# Mutational analysis of a nanobody designed against an Ilyomonas limi protein

The target is a T9SS type A sorting domain-containing protein from Ilyomonas limi.

Target sequence: MSWRYVKPDSVSVTQVPASKLTAPLSYSNNTFSIYPNPATAVLHIQNSGKATFILTDQSGKRLLTKTIEGNGDLNVANVPAGAYYITNATTKTTQKIVITK

Starting nanobody, numbered sequentially along the chain: QVKLQQSGGGLVQPGGSLRLSCAASESVSGVLIMGWYRQAPGNQRELVATITRGDPPEYADSVKGRFTISRDNAKNTVYLQMNNLEPGDTAVYYCNLFSISEEYGPRDYWGQGTQVTVSS

The two are predicted to dock like this:
Amino acid sequence: MSWRYVKPDSVSVTQVPASKLTAPLSYSNNTFSIYPNPATAVLHIQNSGKATFILTDQSGKRLLTKTIEGNGDLNVANVPAGAYYITNATTKTTQKIVITK
Amino acid sequence: QVKLQQSGGGLVQPGGSLRLSCAASESVSGVLIMGWYRQAPGNQRELVATITRGDPPEYADSVKGRFTISRDNAKNTVYLQMNNLEPGDTAVYYCNLFSISEEYGPRDYWGQGTQVTVSS
Repeated sequence: MSWRYVKPDSVSVTQVPASKLTAPLSYSNNTFSIYPNPATAVLHIQNSGKATFILTDQSGKRLLTKTIEGNGDLNVANVPAGAYYITNATTKTTQKIVITK
Repeated sequence: QVKLQQSGGGLVQPGGSLRLSCAASESVSGVLIMGWYRQAPGNQRELVATITRGDPPEYADSVKGRFTISRDNAKNTVYLQMNNLEPGDTAVYYCNLFSISEEYGPRDYWGQGTQVTVSS
């Protein structure tokens, strides 16, 4: 079974039925904390260990990526106002963030 | 519905190699992370390798230097090349695709699992 992936028009994707999943990816509560929310210029990330954090818009477009060990900051001063997701790429833990100006 | 179809597992002697494939049945908008996980009997599912757009792949310490994740964006396929296999690599291997979209937000998709057995 082979097919080609073309990016722009896949808005109707639905989740695979729960019977195809065995356990949540991240059973550990290795969540991270972010503040402030809303943010204007800087997101402060509190995390244990080393992880790569990805800021995306609501369509999944990557805006910023940063690898952080422990606590760190993400400069969002040049990110337009709006709603975004920030994801720990290792644990797949994702949080919403609002950026205001 | 999106399905992740896996192939390429099997039985192999120690020191051998296998290549796992995982193909999505249709386009998935907003794909951010693709990866491979494994679960041996009696154990929790553990991360093996991940790949994101534009970043180097990440690997579990136990497989570094032996396993290589790669992707073919035109085929919506992710691969795991497994070299110098050891009995401890015996597990069911699952592929995973993580997306963010406006309609559904963050979402995981999982393959059906592929048995890999390393035994003399």

All structures and binding changes described here are computational predictions rather than experimental observations.

1. R53K alters a CDR2 arginine that makes a backbone hydrogen bond to target R62. Its effect on binding is probably a wash. The pose shifts, but lysine keeps that bond and the positive charge, suggesting that arginine's guanidinium group is dispensable. The starting design remains the parent.

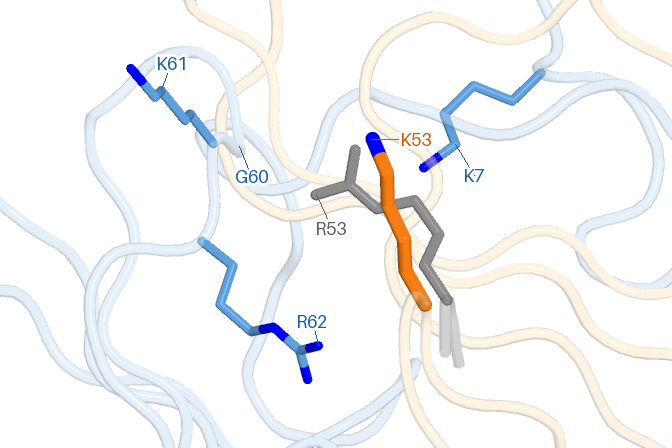
R53K near target G60, K61 and R62, with the old side chain gray, the new one orange and target residues blue. In every panel, a dashed line is a polar contact in that particular model; the text goes by what most predictions agree on, which may be fewer bonds.

2. F98Y adds a hydroxyl to a CDR3 ring that packs against target T87 and K92. The binding outlook is likely positive. In a shifted pose, tyrosine retains both contacts and adds a hydrogen bond to target T94, which plausibly explains the gain. This design becomes the parent.

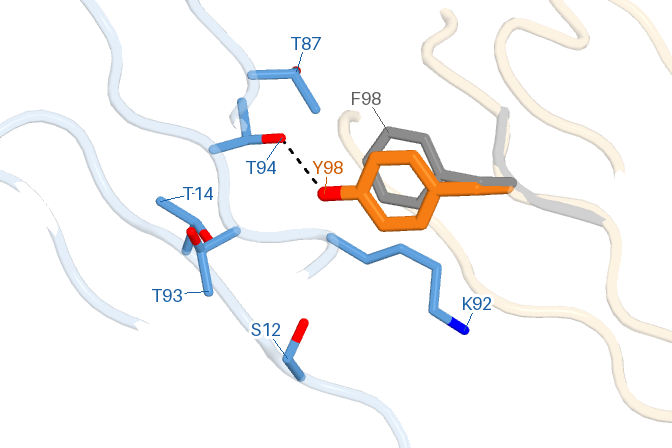
F98Y among target T87, K92 and T94, with the old binder laid onto the new pose.

3. I100K and D108F replace two CDR3 residues, an isoleucine resting on target G60 and Y85 and an aspartate salt-bridged to target K92. The variant is predicted to be a far weaker binder than the parent. It cannot be placed reliably on the target. Introducing charge into a packed site or removing the salt bridge could be responsible.

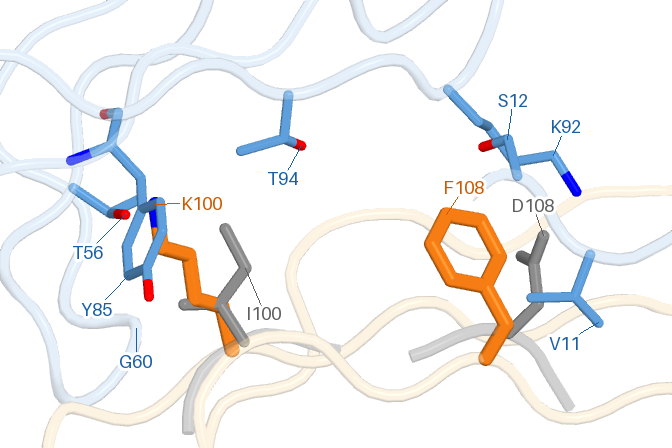
I100K and D108F laid onto the earlier pose, near target G60, Y85 and K92.

4. I100S changes only the isoleucine lying against target G60 and Y85. With this mutation, binding should weaken sharply. No convincing pose emerges, probably because a small polar serine cannot replace isoleucine's hydrophobic surface.

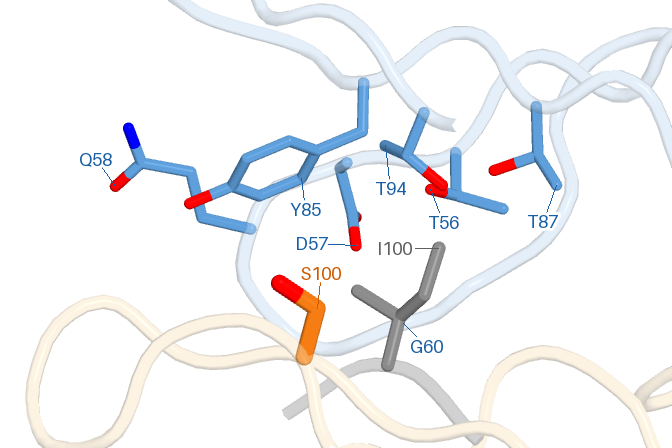
I100S near target T56, G60 and Y85.

5. E102D shortens a CDR3 glutamate that packs against target Q58 and S59 and shares a main-chain hydrogen bond with Q58. The predicted affinity trails the parent's. The pose moves, and aspartate keeps the Q58 contacts but loses S59. Shorter reach, or a less favorably placed negative charge, may be the cause.

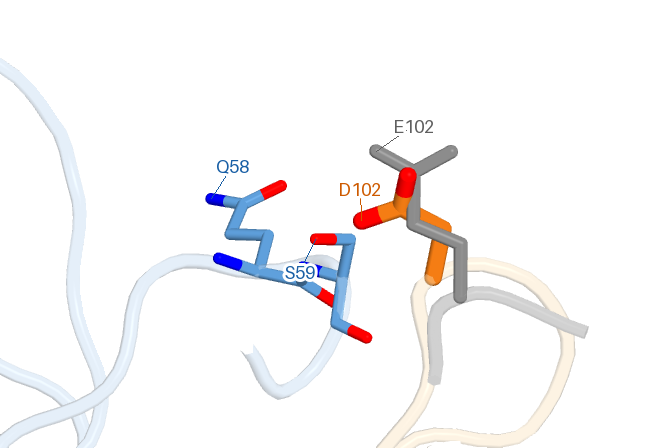
E102D beside target Q58 and S59.

6. E102R replaces that same glutamate, while D108N neutralizes the aspartate paired with target K92. Predicted binding goes up, and both mutations are carried forward. Binder R102 keeps only the main-chain bond to target Q58, and N108 merely grazes target K92. In the altered pose, binder I33 gains packing on target K92 and binder G54 a backbone hydrogen bond to target R62. These additions may outweigh the losses, though neither mutation can be credited alone.

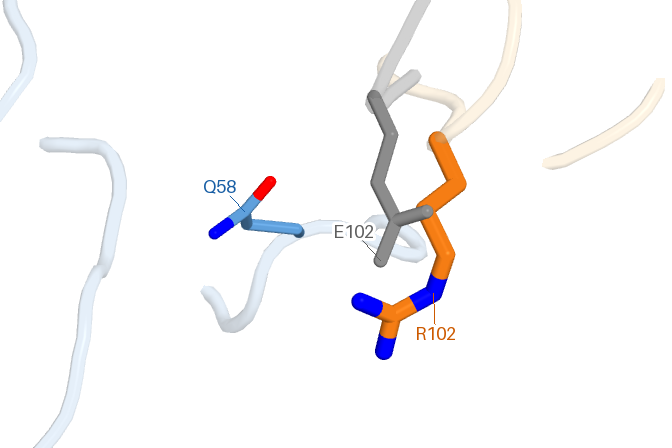
E102R beside target Q58, with the old binder laid onto the new pose.

7. R102L and P106N replace the arginine bonded through its backbone to target Q58 and a CDR3 proline resting on target Y85 and T94. Severe impairment of binding is probable. The model finds no dependable arrangement. Losing proline's packing and rigidity could explain this, but leucine may also contribute.

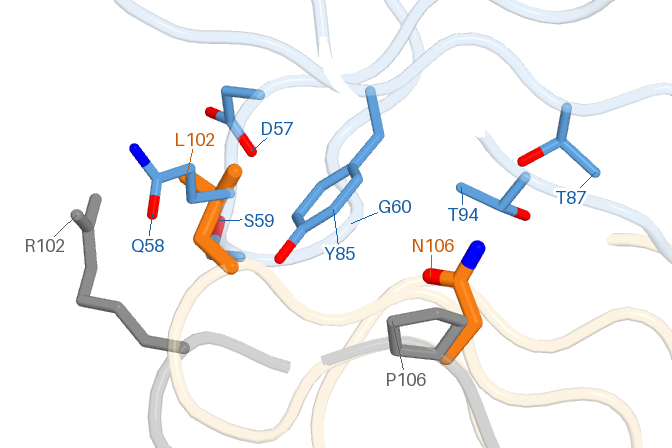
R102L and P106N laid onto the earlier pose, near target Q58, Y85 and T94.

8. N96Q lengthens a CDR3 asparagine hydrogen-bonded to target K92, and N108T replaces one that only brushes that lysine. The binding outlook is likely to be strongly negative. With the nanobody repositioned, its Q96 scarcely reaches target K92, and its T108 grazes target T14 and Q15. The lost hydrogen bond is a plausible cause, although the mutations are not separated.

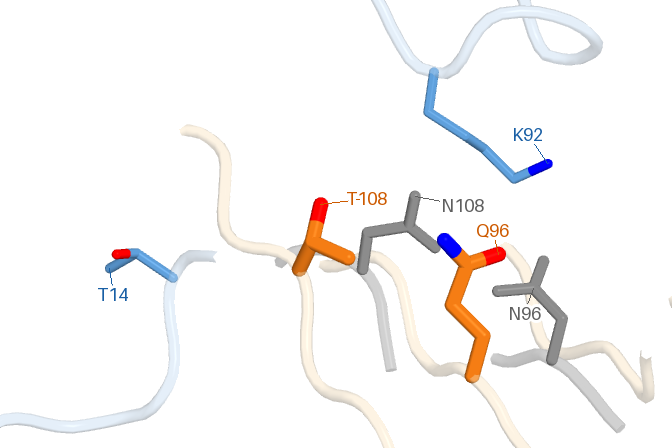
N96Q and N108T near target K92 and T14.

9. L32Y enlarges a CDR1 leucine nestled against target I54, T56 and T87. The variant is expected to bind far more weakly than the parent. It yields no credible pose, suggesting that a bulky phenol does not fit where leucine meets these three branched side chains.

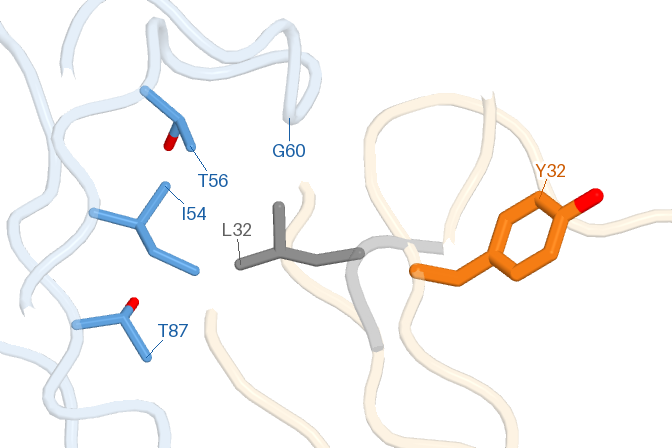
L32Y laid onto the earlier pose, near target I54, T56 and T87.

10. T52I replaces a threonine in the binder's CDR2 that makes only glancing contact with target I54. Binding to the target should strengthen. The pose adjusts so that the new isoleucine packs against the target's own T52, I54 and A89, while binder I33 also reaches I54. Exchanging a hydroxyl for more hydrocarbon apparently extends the hydrophobic patch. This design becomes the parent.

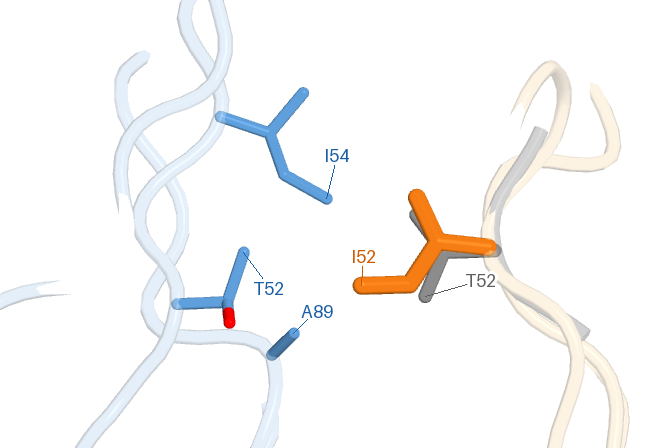
Binder T52I beside target T52, I54 and A89, with the old binder laid onto the new pose.

11. I33T alters a CDR1 isoleucine touching target I54, A89 and K92, and Y98D replaces the tyrosine that packs on target T87 and K92 and bonds to T94. The computed affinity falls far short of the parent's. In a changed pose, threonine hydrogen-bonds to target K92 and aspartate packs against it, but their other contacts vanish. Binder Y37 and N96 trade their hydrogen bonds to K92 for packing, and Y37 bonds to the backbone of target T90. The new polar contacts seem to be poor compensation for the lost nonpolar surface.

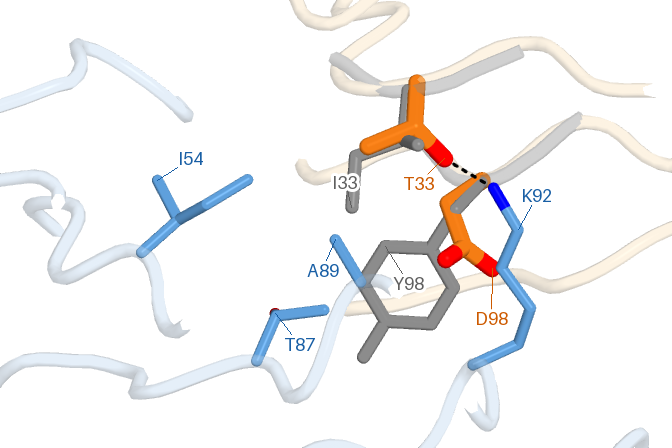
I33T and Y98D near target I54, T87, A89 and K92, with the old binder laid onto the new pose.

12. I100Q puts an amide in place of the isoleucine on target G60 and Y85. Predicted binding goes down steeply. Glutamine packs on target T56 and Y85 and hydrogen-bonds to T56 and T87. The pose shifts, binder Y37 and Y98 gain bonds to target T90 and T87 respectively, and binder L32 loses its packing on T87. Extra hydrogen bonds may not repay the cost of burying an amide and disturbing the hydrophobic fit.

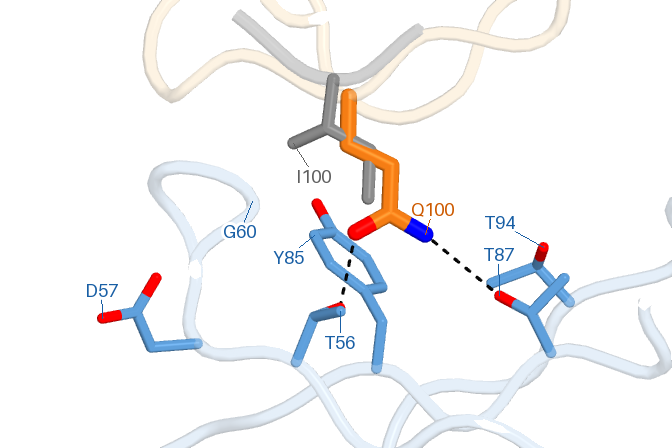
I100Q among target T56, G60, Y85 and T87, with the old binder laid onto the new pose.

13. G105E adds an acidic side chain to a CDR3 glycine that skims target Y85. The probable effect is impaired binding. Glutamate finds no stable partner, and the pose changes. Binder D55 gains contacts with target R62 and T65, and I100 with target T56, but binder I52, R102 and P106 lose their links to target T52, Q58 and Y85 respectively. Glycine may permit a loop shape that glutamate disfavors.

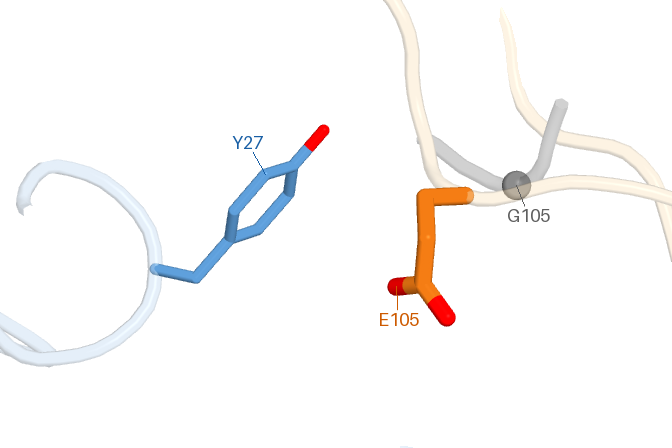
G105E near target Y27, with the old binder laid onto the new pose.

14. I33G strips the side chain that contacts target I54, A89 and K92, while G105F adds a ring to the glycine beside target Y85. The predicted binding outlook is strongly negative. No trustworthy pose results. A cavity at binder position 33, a distorted CDR3 or both could be responsible.

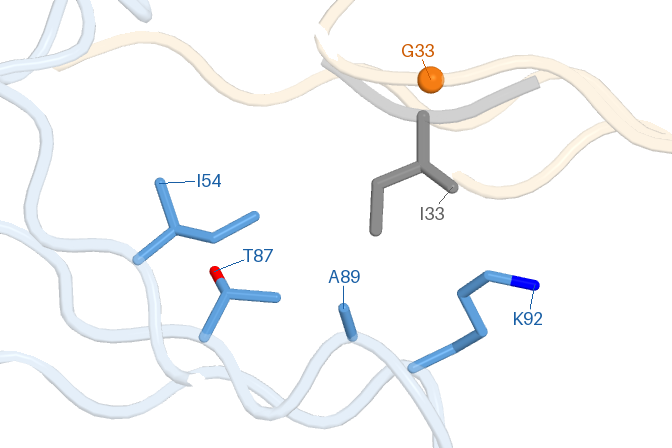
I33G laid onto the earlier pose, near target I54, A89 and K92.

15. P106Q changes only the proline lying on target Y85 and T94. The variant is modelled as a much weaker binder than the parent. In the shifted pose, glutamine keeps T94 but loses Y85. Proline probably matters both for packing against the aromatic ring and for restraining the loop.

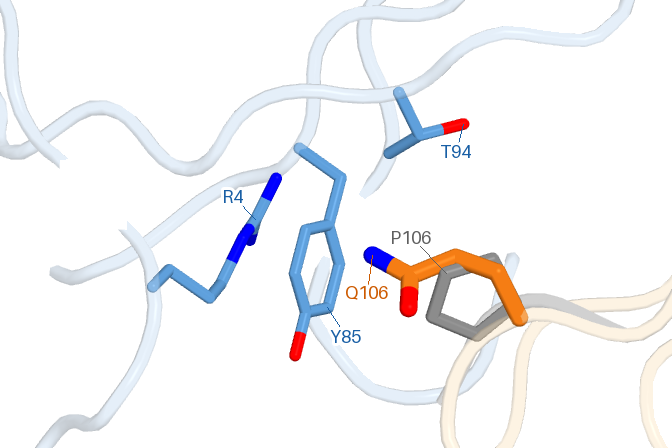
P106Q beside target Y85 and T94.

16. I33L substitutes an isomer for the isoleucine against target I54, A89 and K92. Binding should persist essentially unchanged. Leucine loses I54 but holds A89 and K92, suggesting that hydrophobic bulk matters more here than exact branching. The parent keeps isoleucine.

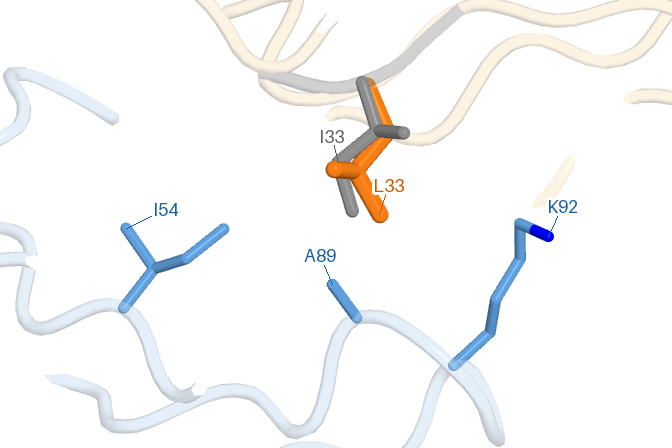
I33L near target I54, A89 and K92, with the old binder laid onto the new pose.

17. I100A trims the isoleucine on target G60 and Y85 to a methyl group. The expected affinity lies far below the parent's. No reliable pose is obtained. Taken with the serine and glutamine results, this implies that the site needs both bulk and nonpolar character.

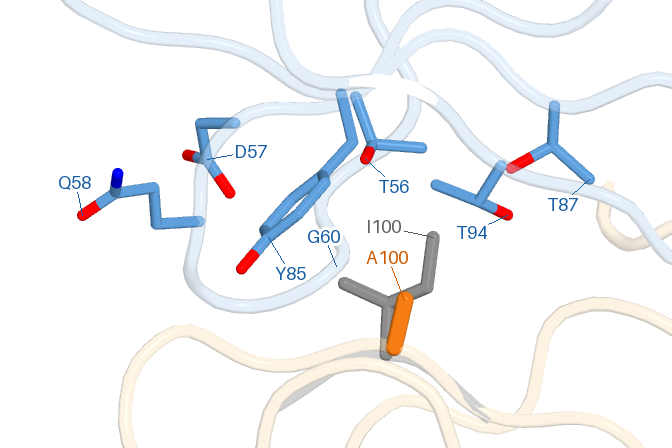
I100A laid onto the earlier pose, near target T56, G60 and Y85.

18. G30H adds an imidazole to a CDR1 glycine at the fringe of target S59. Predicted binding stays about level. Histidine makes no lasting contact, and the pose shifts enough for binder L32 to lose target T87. The contacts do not explain why this loss costs so little. The parent is retained.

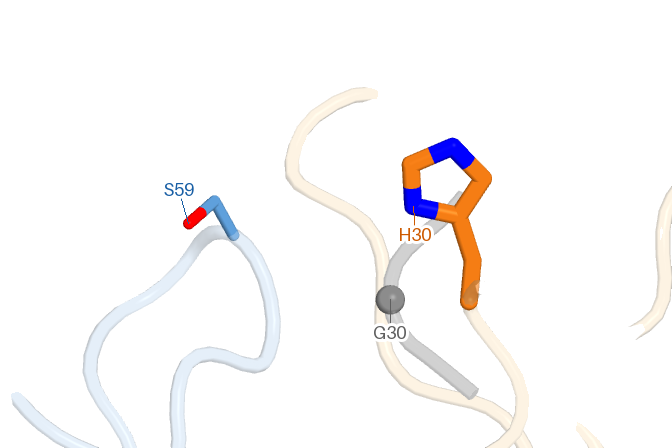
G30H near target S59.

The best design overall is design 10, which carries T52I, F98Y, E102R and D108N. It is predicted to bind far better than the starting nanobody, with moderate confidence in the modelled interface.

Final sequence: QVKLQQSGGGLVQPGGSLRLSCAASESVSGVLIMGWYRQAPGNQRELVATIIRGDPPEYADSVKGRFTISRDNAKNTVYLQMNNLEPGDTAVYYCNLYSISREYGPRNYWGQGTQVTVSS

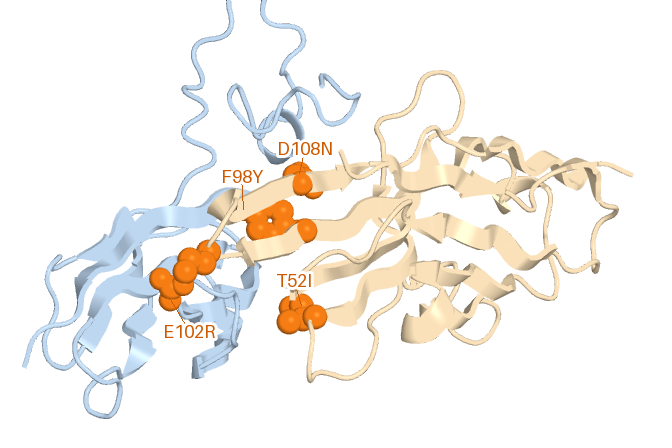
The final complex, with the target pale blue, the binder pale orange and side chains that differ from the start as orange spheres.

For this target, the predictions favor aliphatic side chains over the exposed strands and adjoining loops. These are leucine at binder position 32, isoleucine or leucine at 33, and isoleucine at 52, which together cover target T52, I54, T56, T87 and A89. Target Y85 is best met by isoleucine at binder position 100 and proline at 106, with glycine at 105.

The favored polar contacts accompany this packing. Binder Y98 lies on target T87 and K92 and bonds to T94, while binder Y37 and N96 hydrogen-bond to K92. Binder R53, for which lysine also serves, and D55 engage target R62, and the backbone at binder position 102 pairs with target Q58. Arginine at 102 is supported only together with asparagine at 108, a combination in which the salt bridge to target K92 appears expendable.

The predictions argue against small or polar residues at binder position 100, tyrosine at 32, aspartate at 102, glutamate at 105 and glutamine at 106, and more generally against sacrificing hydrophobic packing for extra hydrogen bonds.